Q: The target is the bacterial glycine cleavage system H protein: MSNVPADLRYAKSHEWLKLEADGTATIGITDYAQSSLGDITYVQLPKVGAALKAGETFGVVESVKAASDLYAPAGGTVVAVNAELDSAPDAVNRAPYAEGWMLKLKLANPADANALLNAADYGKLLG
The starting antibody Fv is: VH: EVQLVQSGAEVKKPGASVKVSCKASGFTSTAPTVHWVRQRPGQGLEWIGWILTNNGKTMFDPKFQGKARITVDASISTAYLELSRLRSDDTAVYYCSRHSGEYWGQGTLVTVSS VL: AVVMTQTPLSLPVTLGQPASISCKSSQSYSLLDLDTELNWFQQRPGQSPKRLIYLVSNRDSGVPDRFSGSGSGTDFTLKISRVEAEDLGVYYCWQKVQGPATFGQGTKLEIK

Structure prediction before any mutation:
């Protein structure tokens, strides 16, 4: 049984989004996704300043067995990336909702977070 | 407008090499990966390989390992496919693709004949 | 490498009728348990491929809702609820999750 924090929003592609009061959002992959991938060895993230649309691939996460595209759960401009993942990509395995965060977006429309799954509905997706 | 524009058709003799380019324009972000795909006359799509755009890491279908080389010049938003030791059965249309297949170039016909 | 097997390879249809295309992988994606990078592409005669469906079931922007994708494990399906003339062409499934990415052989959708 994977951890699904109640206060986050979720994409069907297994990215989580935490909406902040200032309209920015922090994004990473869920505990389910990191567990499914196994030991993560590389994370490619976009540059600060990149403009993303919802559903756009923004990066790649690679484990010893697989590589998976990362999909933007909402549109916006990248304002930060987690540079620690360059040297310690396994932080995604250890703490997917904390030190394993991937990027921060300035959302084009903060209300777009409401179209994402809540924890209950994402939990149903996992079965 | 966003688009992938590939270099023009090539005619080559057996044993030669070819380098096909794929320039991205109008995009607001850099794609994480670029894929190359081949389609021989009357045949289906064949995946050749991909490149991670940040670090240049590549992966190839085994039948293209050692034959194909994929590179990126980020300064001009251009990916390249180089094929060596061309044979007549390398005659095909070669496509580049970004964003997990959301965008495709127009294709480049490479004809290999004596 | 994962082999993607499409059936049928040729699918004659009457316009206005449904069509269904199967794609089976040689390996299950159960080890990853993620939505598979399983995409469906349409290629009209003389054109570049166009993505219709990504991650098994998500339609791309501008793709008519008569197209739907479904499946899990090794079995995936593309359905067209009512075939229109513009739908004629060749359809490919494609996976990227394990090892070299691989296409199915293609299914040619043509008028009966």
């Amino acid at each position: 049984m994977s951890n699904v924090p109640a206060d986050l929003r979720y994409a069907k592609s297994h990215e989580w989004l935490k909406l902040e009061a200032d309209g920015t959002a922090t994004i990473g992959i869920t505990d389910y996704a990191q567990s499914s991938l196994g030991d993560i060895t590389y994370v490619q993230l976009p540059k600060v300043g990149a403009a993303l649309k919802a559903g756009e691939t923004f990066g790649v996460v690679e484990s010893v067995k697989a590589a998976s595209d990362l999909y933007a759960p909402a549109g916006g401009t990248v304002v930060a990336v987690n540079a620690e993942l360059d040297s310690a990509p396994d932080a995604v395995n250890r703490a997917p909702y904390a030190e394993g965060w991937m990027l921060k977006l300035k959302l084009a429309n903060p209300a777009d977070a409401n179209a994402l799954l809540n924890a209950a509905d994402y939990g149903k997706l996992l079965g | 407008e966003v688009q992938l524009v590939q270099s023009g058709a090539e005619v080559k003799k057996p044993g030669a090499s070819v380098k096909v380019s794929c320039k991205a324009s109008g995009f607001t972000s850099t794609a994480p990966t670029v894929h190359w795909v081949r389609q021989r006359p009357g045949q289906g799509l064949e995946w050749i390989g991909w490149i991670l755009t940040n670090n240049g890491k590549t992966m190839f279908d085994p039948k293209f390992q050692g034959k194909a080389r994929i590179t990126v010049d980020a300064s001009i938003s251009t990916a390249y496919l180089e094929l060596s030791r061309l044979r007549s059965d390398d005659t095909a249309v070669y496509y580049c693709s970004r964003h997990s297949g959301e965008y495709w170039g127009q294709g480049t016909l490479v004809t290999v004949s004596s | 490498a994962v082999v993607m097997t499409q059936t049928p390879l040729s699918l004659p249809v009457t316009l206005g009728q449904p069509a269904s295309i199967s794609c089976k992988s040689s390996q299950s994606y159960s080890l990853l348990d993620l939505d598979t990078e399983l995409n469906w592409f349409q290629q009209r005669p003389g054109q570049s491929p166009k993505r219709l469906i990504y991650l098994v079931s998500n339609r791309d922007s501008g793709v008519p809702d008569r197209f739907s994708g479904s499946g899990s494990g090794t079995d995936f399906t593309l359905k067209i609820s009512r075939v229109e003339a513009e739908d004629l062409g060749v359809y490919y499934c494609w996976q990227k999750v394990q090892g070299p990415a691989t296409f199915g052989q293609g299914t040619k959708l043509e008028i009966k």
How does it sit?

A: The heavy chain covers target strand residues Y42, Q44 and V60, while the light chain meets Y71 and the helix around Y32. H: and L: mark the antibody chains, each numbered sequentially; target residues have no prefix. All structures and outcomes here are computed, not measured. Each candidate is compared with the template, the best design so far.

Q: What does H:N55G+H:H99N do?

A: It is expected to make little difference, so the template stays. Glycine in CDR-H2 gives up a hydrogen bond and packing with Y42, and asparagine in CDR-H3 only grazes E56, suggesting the old contacts are dispensable here.

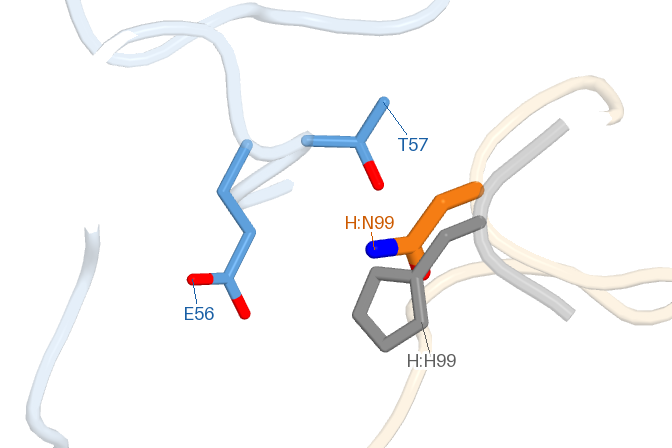
H:H99N near E56 and T57, with the old side chain gray, the new orange and target residues blue. Throughout, dashed lines are the polar contacts of just the one model drawn; the text follows the consensus of the predictions, so the two can differ.

Q: And H:T28I+L:K96R?

A: This is expected to hurt badly. The CDR-H1 threonine hydrogen-bonds to the A51 backbone, which isoleucine's side chain cannot do, and the CDR-L3 lysine pairs with D69. The candidate's placement is too uncertain to reveal new contacts.

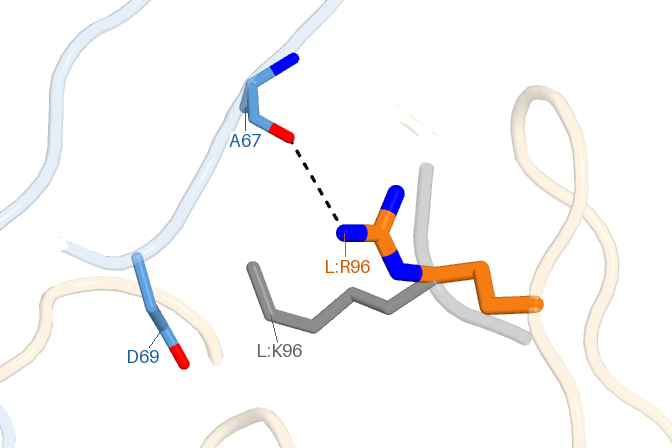
L:K96R with A67 and D69.

Q: What about H:N54S+L:D33S?

A: The pair is expected to hurt. In the template, H:N54 meets Q44 and the L45 backbone, while L:D33 in CDR-L1 lies against Y32. With no reliable placement for the candidate, the cause is unclear.

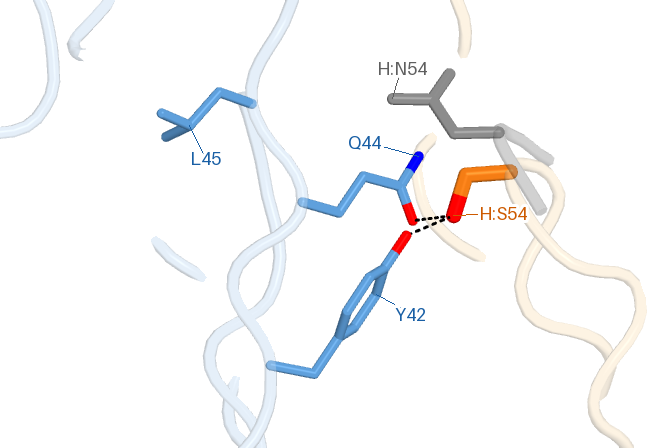
H:N54S with Y42, Q44 and L45.

Q: How does L:N58D+L:Q98E fare?

A: It is expected to help and becomes the template. Neither old residue has a lasting contact. Now L:D58 in CDR-L2 forms a salt bridge with K12, and L:S57 hydrogen-bonds to the same lysine. L:E98 in CDR-L3 stays free, so charge pairing is the likelier explanation.

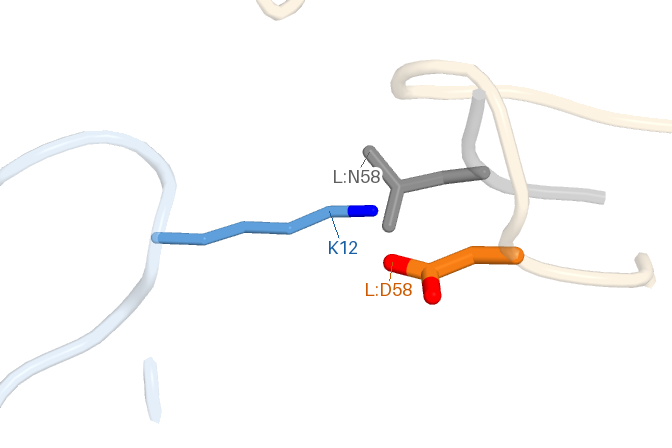
L:N58D with K12.

Q: What happens with H:H99K+H:Y103D in CDR-H3?

A: They are expected to hurt. Lysine gains a salt bridge with E56, but aspartate loses tyrosine's faint contact with K53. The antibody shifts, breaking the bond from H:S29 to E56 and bringing H:E102 near that acid, where repulsion may offset the gain.

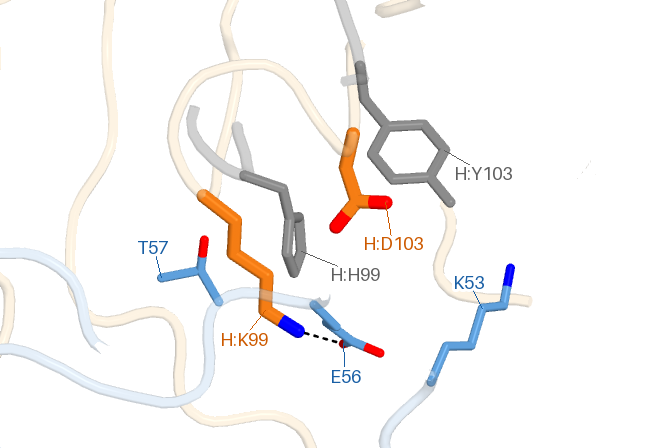
H:H99K+H:Y103D with K53, E56 and T57.

Q: And L:L34N+L:Y54D?

A: Expect them to hurt a great deal. Leucine leaves H14, with asparagine only brushing the target's C-terminus. Framework residue L:Y54 rests against G55 and Y71, whereas aspartate scarcely reaches Y71. Lost hydrophobic packing is a plausible cause.

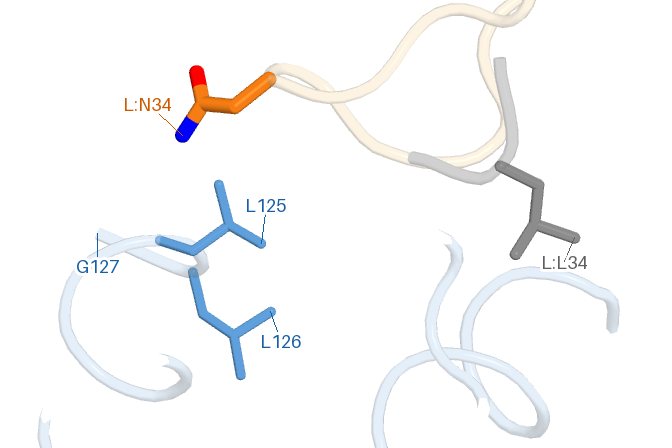
L:L34N near L125, L126 and G127, with the old binder laid onto the new pose.

Q: What of H:N54G+L:S57D?

A: This is expected to help, giving a new template. Glycine sheds asparagine's side-chain contacts with Q44 but keeps the backbone hydrogen bond. Aspartate turns serine's hydrogen bond with K12 into a salt bridge, plausibly strengthening the acidic patch around that lysine.

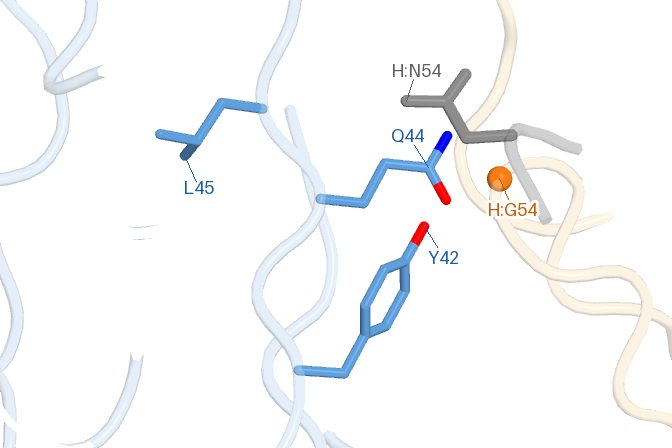
H:N54G with Y42, Q44 and L45.

Q: How about L:Y54F+L:L55F?

A: They are expected to hurt severely. L:F54 lies against G55 instead of Y71. In CDR-L2, L:F55 keeps Y71, S13 and the backbone bond to K12, but no longer packs against that lysine. The heavy chain also loses packing with Y42 and E62, so the damage may spread.

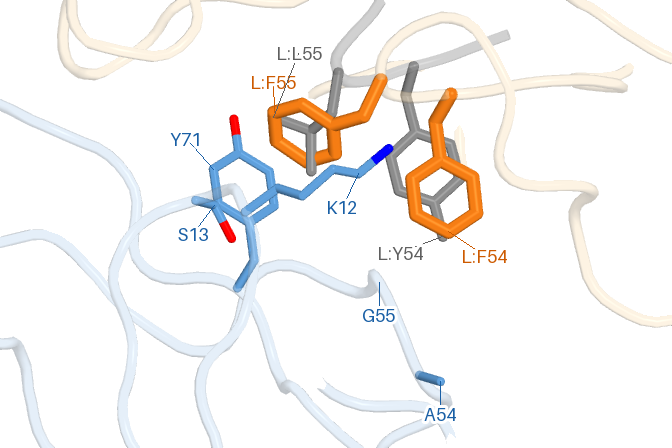
L:Y54F+L:L55F with K12, S13, G55 and Y71.

Q: And L:Y54L+L:D57Q?

A: These are expected to hurt. Leucine still meets Y71, but neutral glutamine gives up the K12 salt bridge, and L:L55 loses its hold on K12 too. That points toward the lysine site, without clearing leucine.

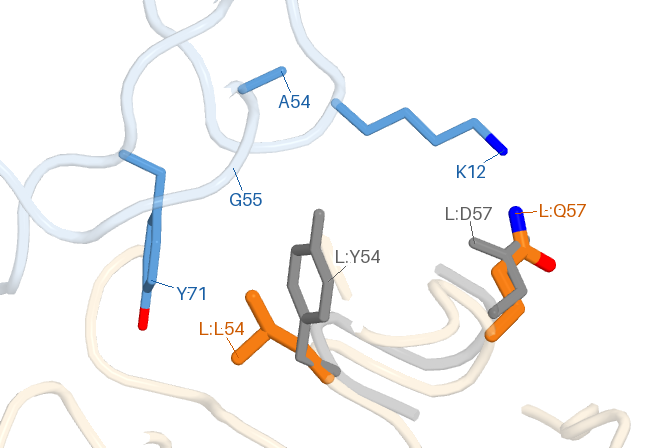
L:Y54L+L:D57Q with K12, G55 and Y71.

Q: What does L:L32M+L:L55P do?

A: It is expected to hurt sharply. Methionine gains a backbone hydrogen bond to Y32, which leucine only grazes. Proline, however, loses the contacts with K12, S13 and Y71; it has no backbone NH to donate and may distort the loop.

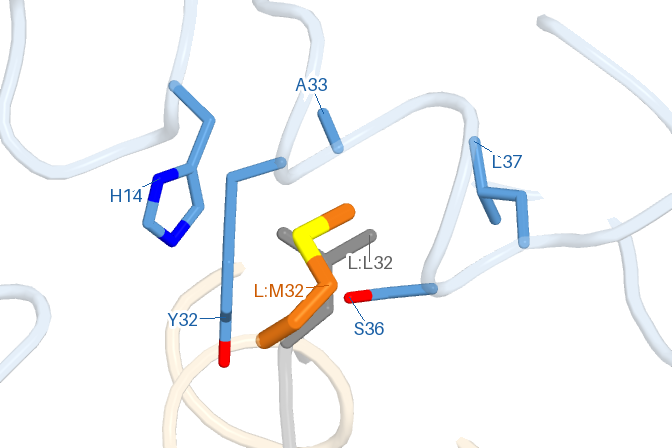
L:L32M with H14, Y32, S36 and L37.

Q: What about H:L52I+L:L34P+L:D35E?

A: The trio is expected to help and is carried forward. In CDR-H2, isoleucine contacts Y42 where leucine meets V60. In CDR-L1, where neither old residue now holds a contact, proline settles against hydrophobic L125 and glutamate skims K12 and S13. No single mutation can be credited.

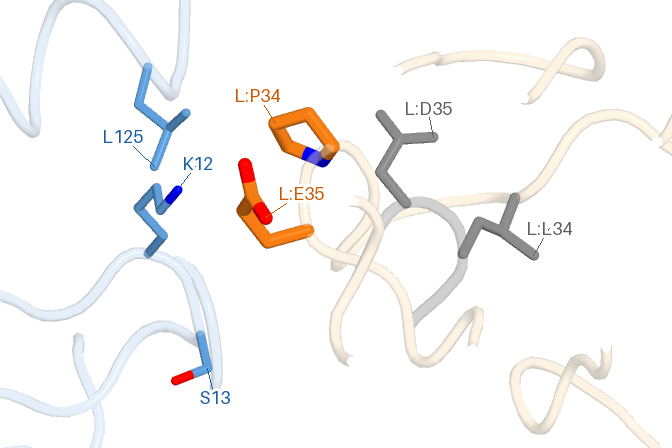
L:L34P+L:D35E near K12, S13 and L125, with the old binder laid onto the new pose.

Q: And H:T28Q+H:N55G+L:L55W?

A: This set is expected to hurt greatly. Glutamine keeps the A51 bond, but glycine gives up Y42 packing and a hydrogen bond to E62, and neighboring CDR-H2 contacts fade. Tryptophan adds S13 to leucine's Y71 contact, though its bulk may disturb the fit.

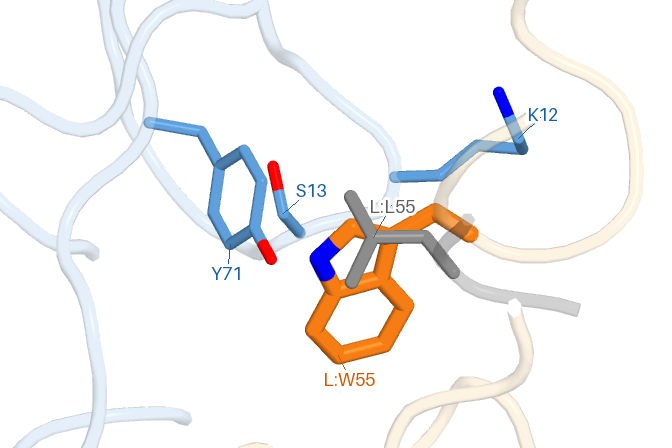
L:L55W with K12, S13 and Y71.

Q: How does H:T33H+H:I52V fare?

A: It is expected to hurt substantially. Histidine in CDR-H1 packs against V60 and hydrogen-bonds to D69, both of which threonine only skims. Yet the shorter valine loosens from Y42, and H:K57 loses packing with E62, suggesting a poorer fit along the strands.

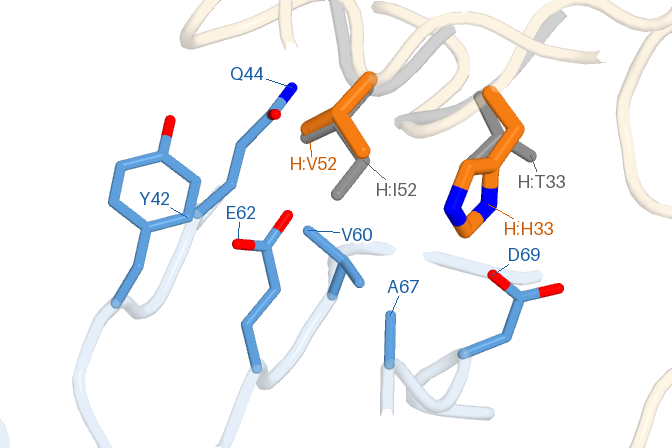
H:T33H+H:I52V with Y42, V60, E62 and D69.

Q: What about H:K57R+H:H99S?

A: This pair is expected to help and enters the template. Arginine in CDR-H2 preserves the E62 salt bridge and packing. Serine leaves E56 and sits against T57, perhaps making room for H:E102, which now hydrogen-bonds to T57. Salt bridges to K53 and D69 disappear, so the contacts explain the gain only partly.

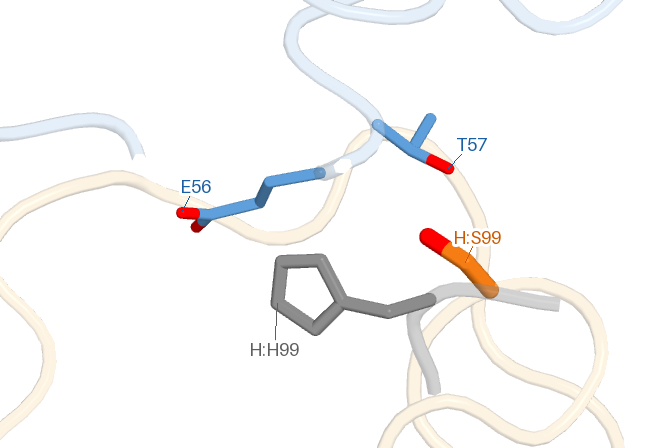
H:H99S with E56 and T57.

Q: And H:G54S+H:S100T?

A: They are expected to hurt. Serine replaces glycine's backbone bond to Q44 with contacts to Y42 and Q44, but H:I52 loses Y42 and H:P32 loses V60. Threonine in CDR-H3 hydrogen-bonds to Y71 instead of D69.

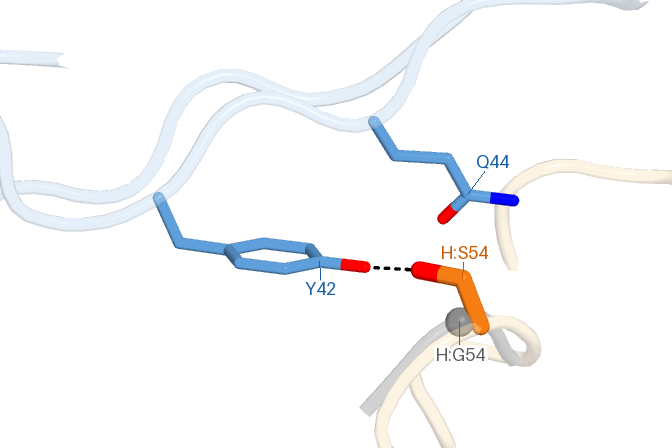
H:G54S with Y42 and Q44.

Q: What happens with H:W50Y+H:S100T?

A: No real change is expected, and the template stands. Tyrosine in CDR-H2 loosens tryptophan's contact with A67, while threonine again swaps D69 for Y71. Its tolerance here hints that H:G54S is the costlier mutation in the previous candidate.

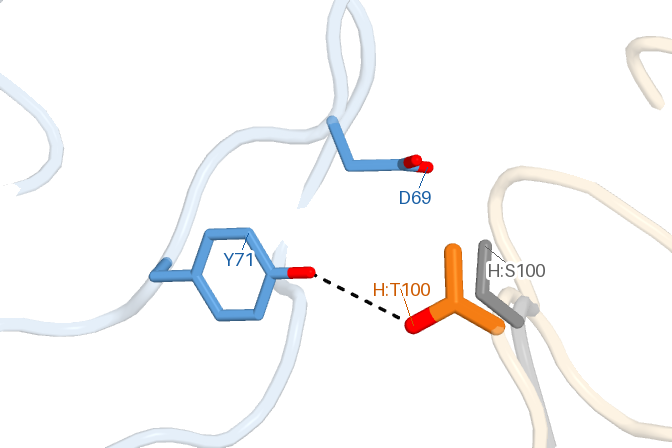
H:S100T with D69 and Y71.

Q: And H:P32Q+L:E98D?

A: This is expected to hurt. Glutamine in CDR-H1 keeps proline's contacts with T57, G59 and V60 and adds hydrogen bonds to T57 and F58, while the shorter aspartate loses glutamate's contact with K65. That loss, or the loss of proline's rigidity, may outweigh the new bonds.

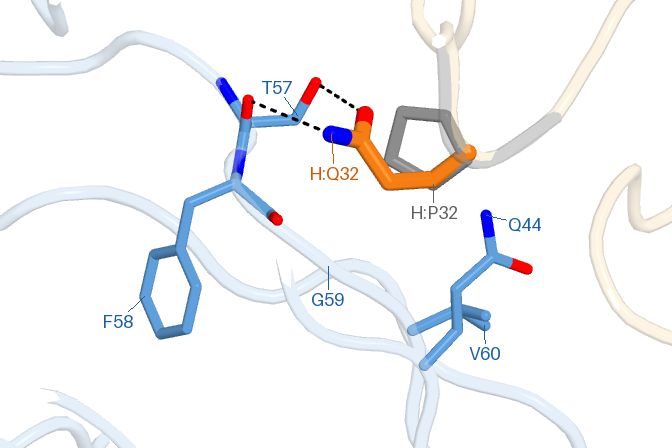
H:P32Q with T57, F58, G59 and V60.

Q: Which design is best overall?

A: The template carrying H:L52I+H:N54G+H:K57R+H:H99S and L:L34P+L:D35E+L:S57D+L:N58D+L:Q98E is predicted to bind far better than the start, with a confidently modelled interface.
Its sequence is: VH: EVQLVQSGAEVKKPGASVKVSCKASGFTSTAPTVHWVRQRPGQGLEWIGWIITGNGRTMFDPKFQGKARITVDASISTAYLELSRLRSDDTAVYYCSRSSGEYWGQGTLVTVSS VL: AVVMTQTPLSLPVTLGQPASISCKSSQSYSLLDPETELNWFQQRPGQSPKRLIYLVDDRDSGVPDRFSGSGSGTDFTLKISRVEAEDLGVYYCWQKVEGPATFGQGTKLEIK

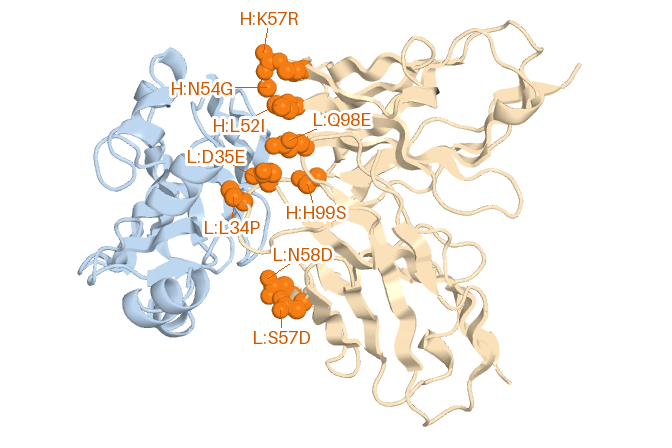
The final complex, with the target pale blue, the binder pale orange and side chains that differ from the start as orange spheres.

Q: What does this target want from a binder?

A: Mutations come in groups, so individual preferences are inferences. The predictions favor acids at L:57 and L:58 around K12, and a positive side chain at H:57 facing E62. They favor hydrophobic contact from H:P32 against G59 and V60, H:I52 against Y42, and L:L32 and L:P34 against the helices. Glycine suits H:54 beside Q44, and small polar residues suit H:99 and H:100 near T57 and D69.

They also favor keeping L:Y54 and L:L55 against Y71, since every candidate altering either is expected to hurt. Avoid neutralizing L:D57, shortening H:I52 or putting serine at H:54, and be wary of new bonds that come at the expense of existing packing.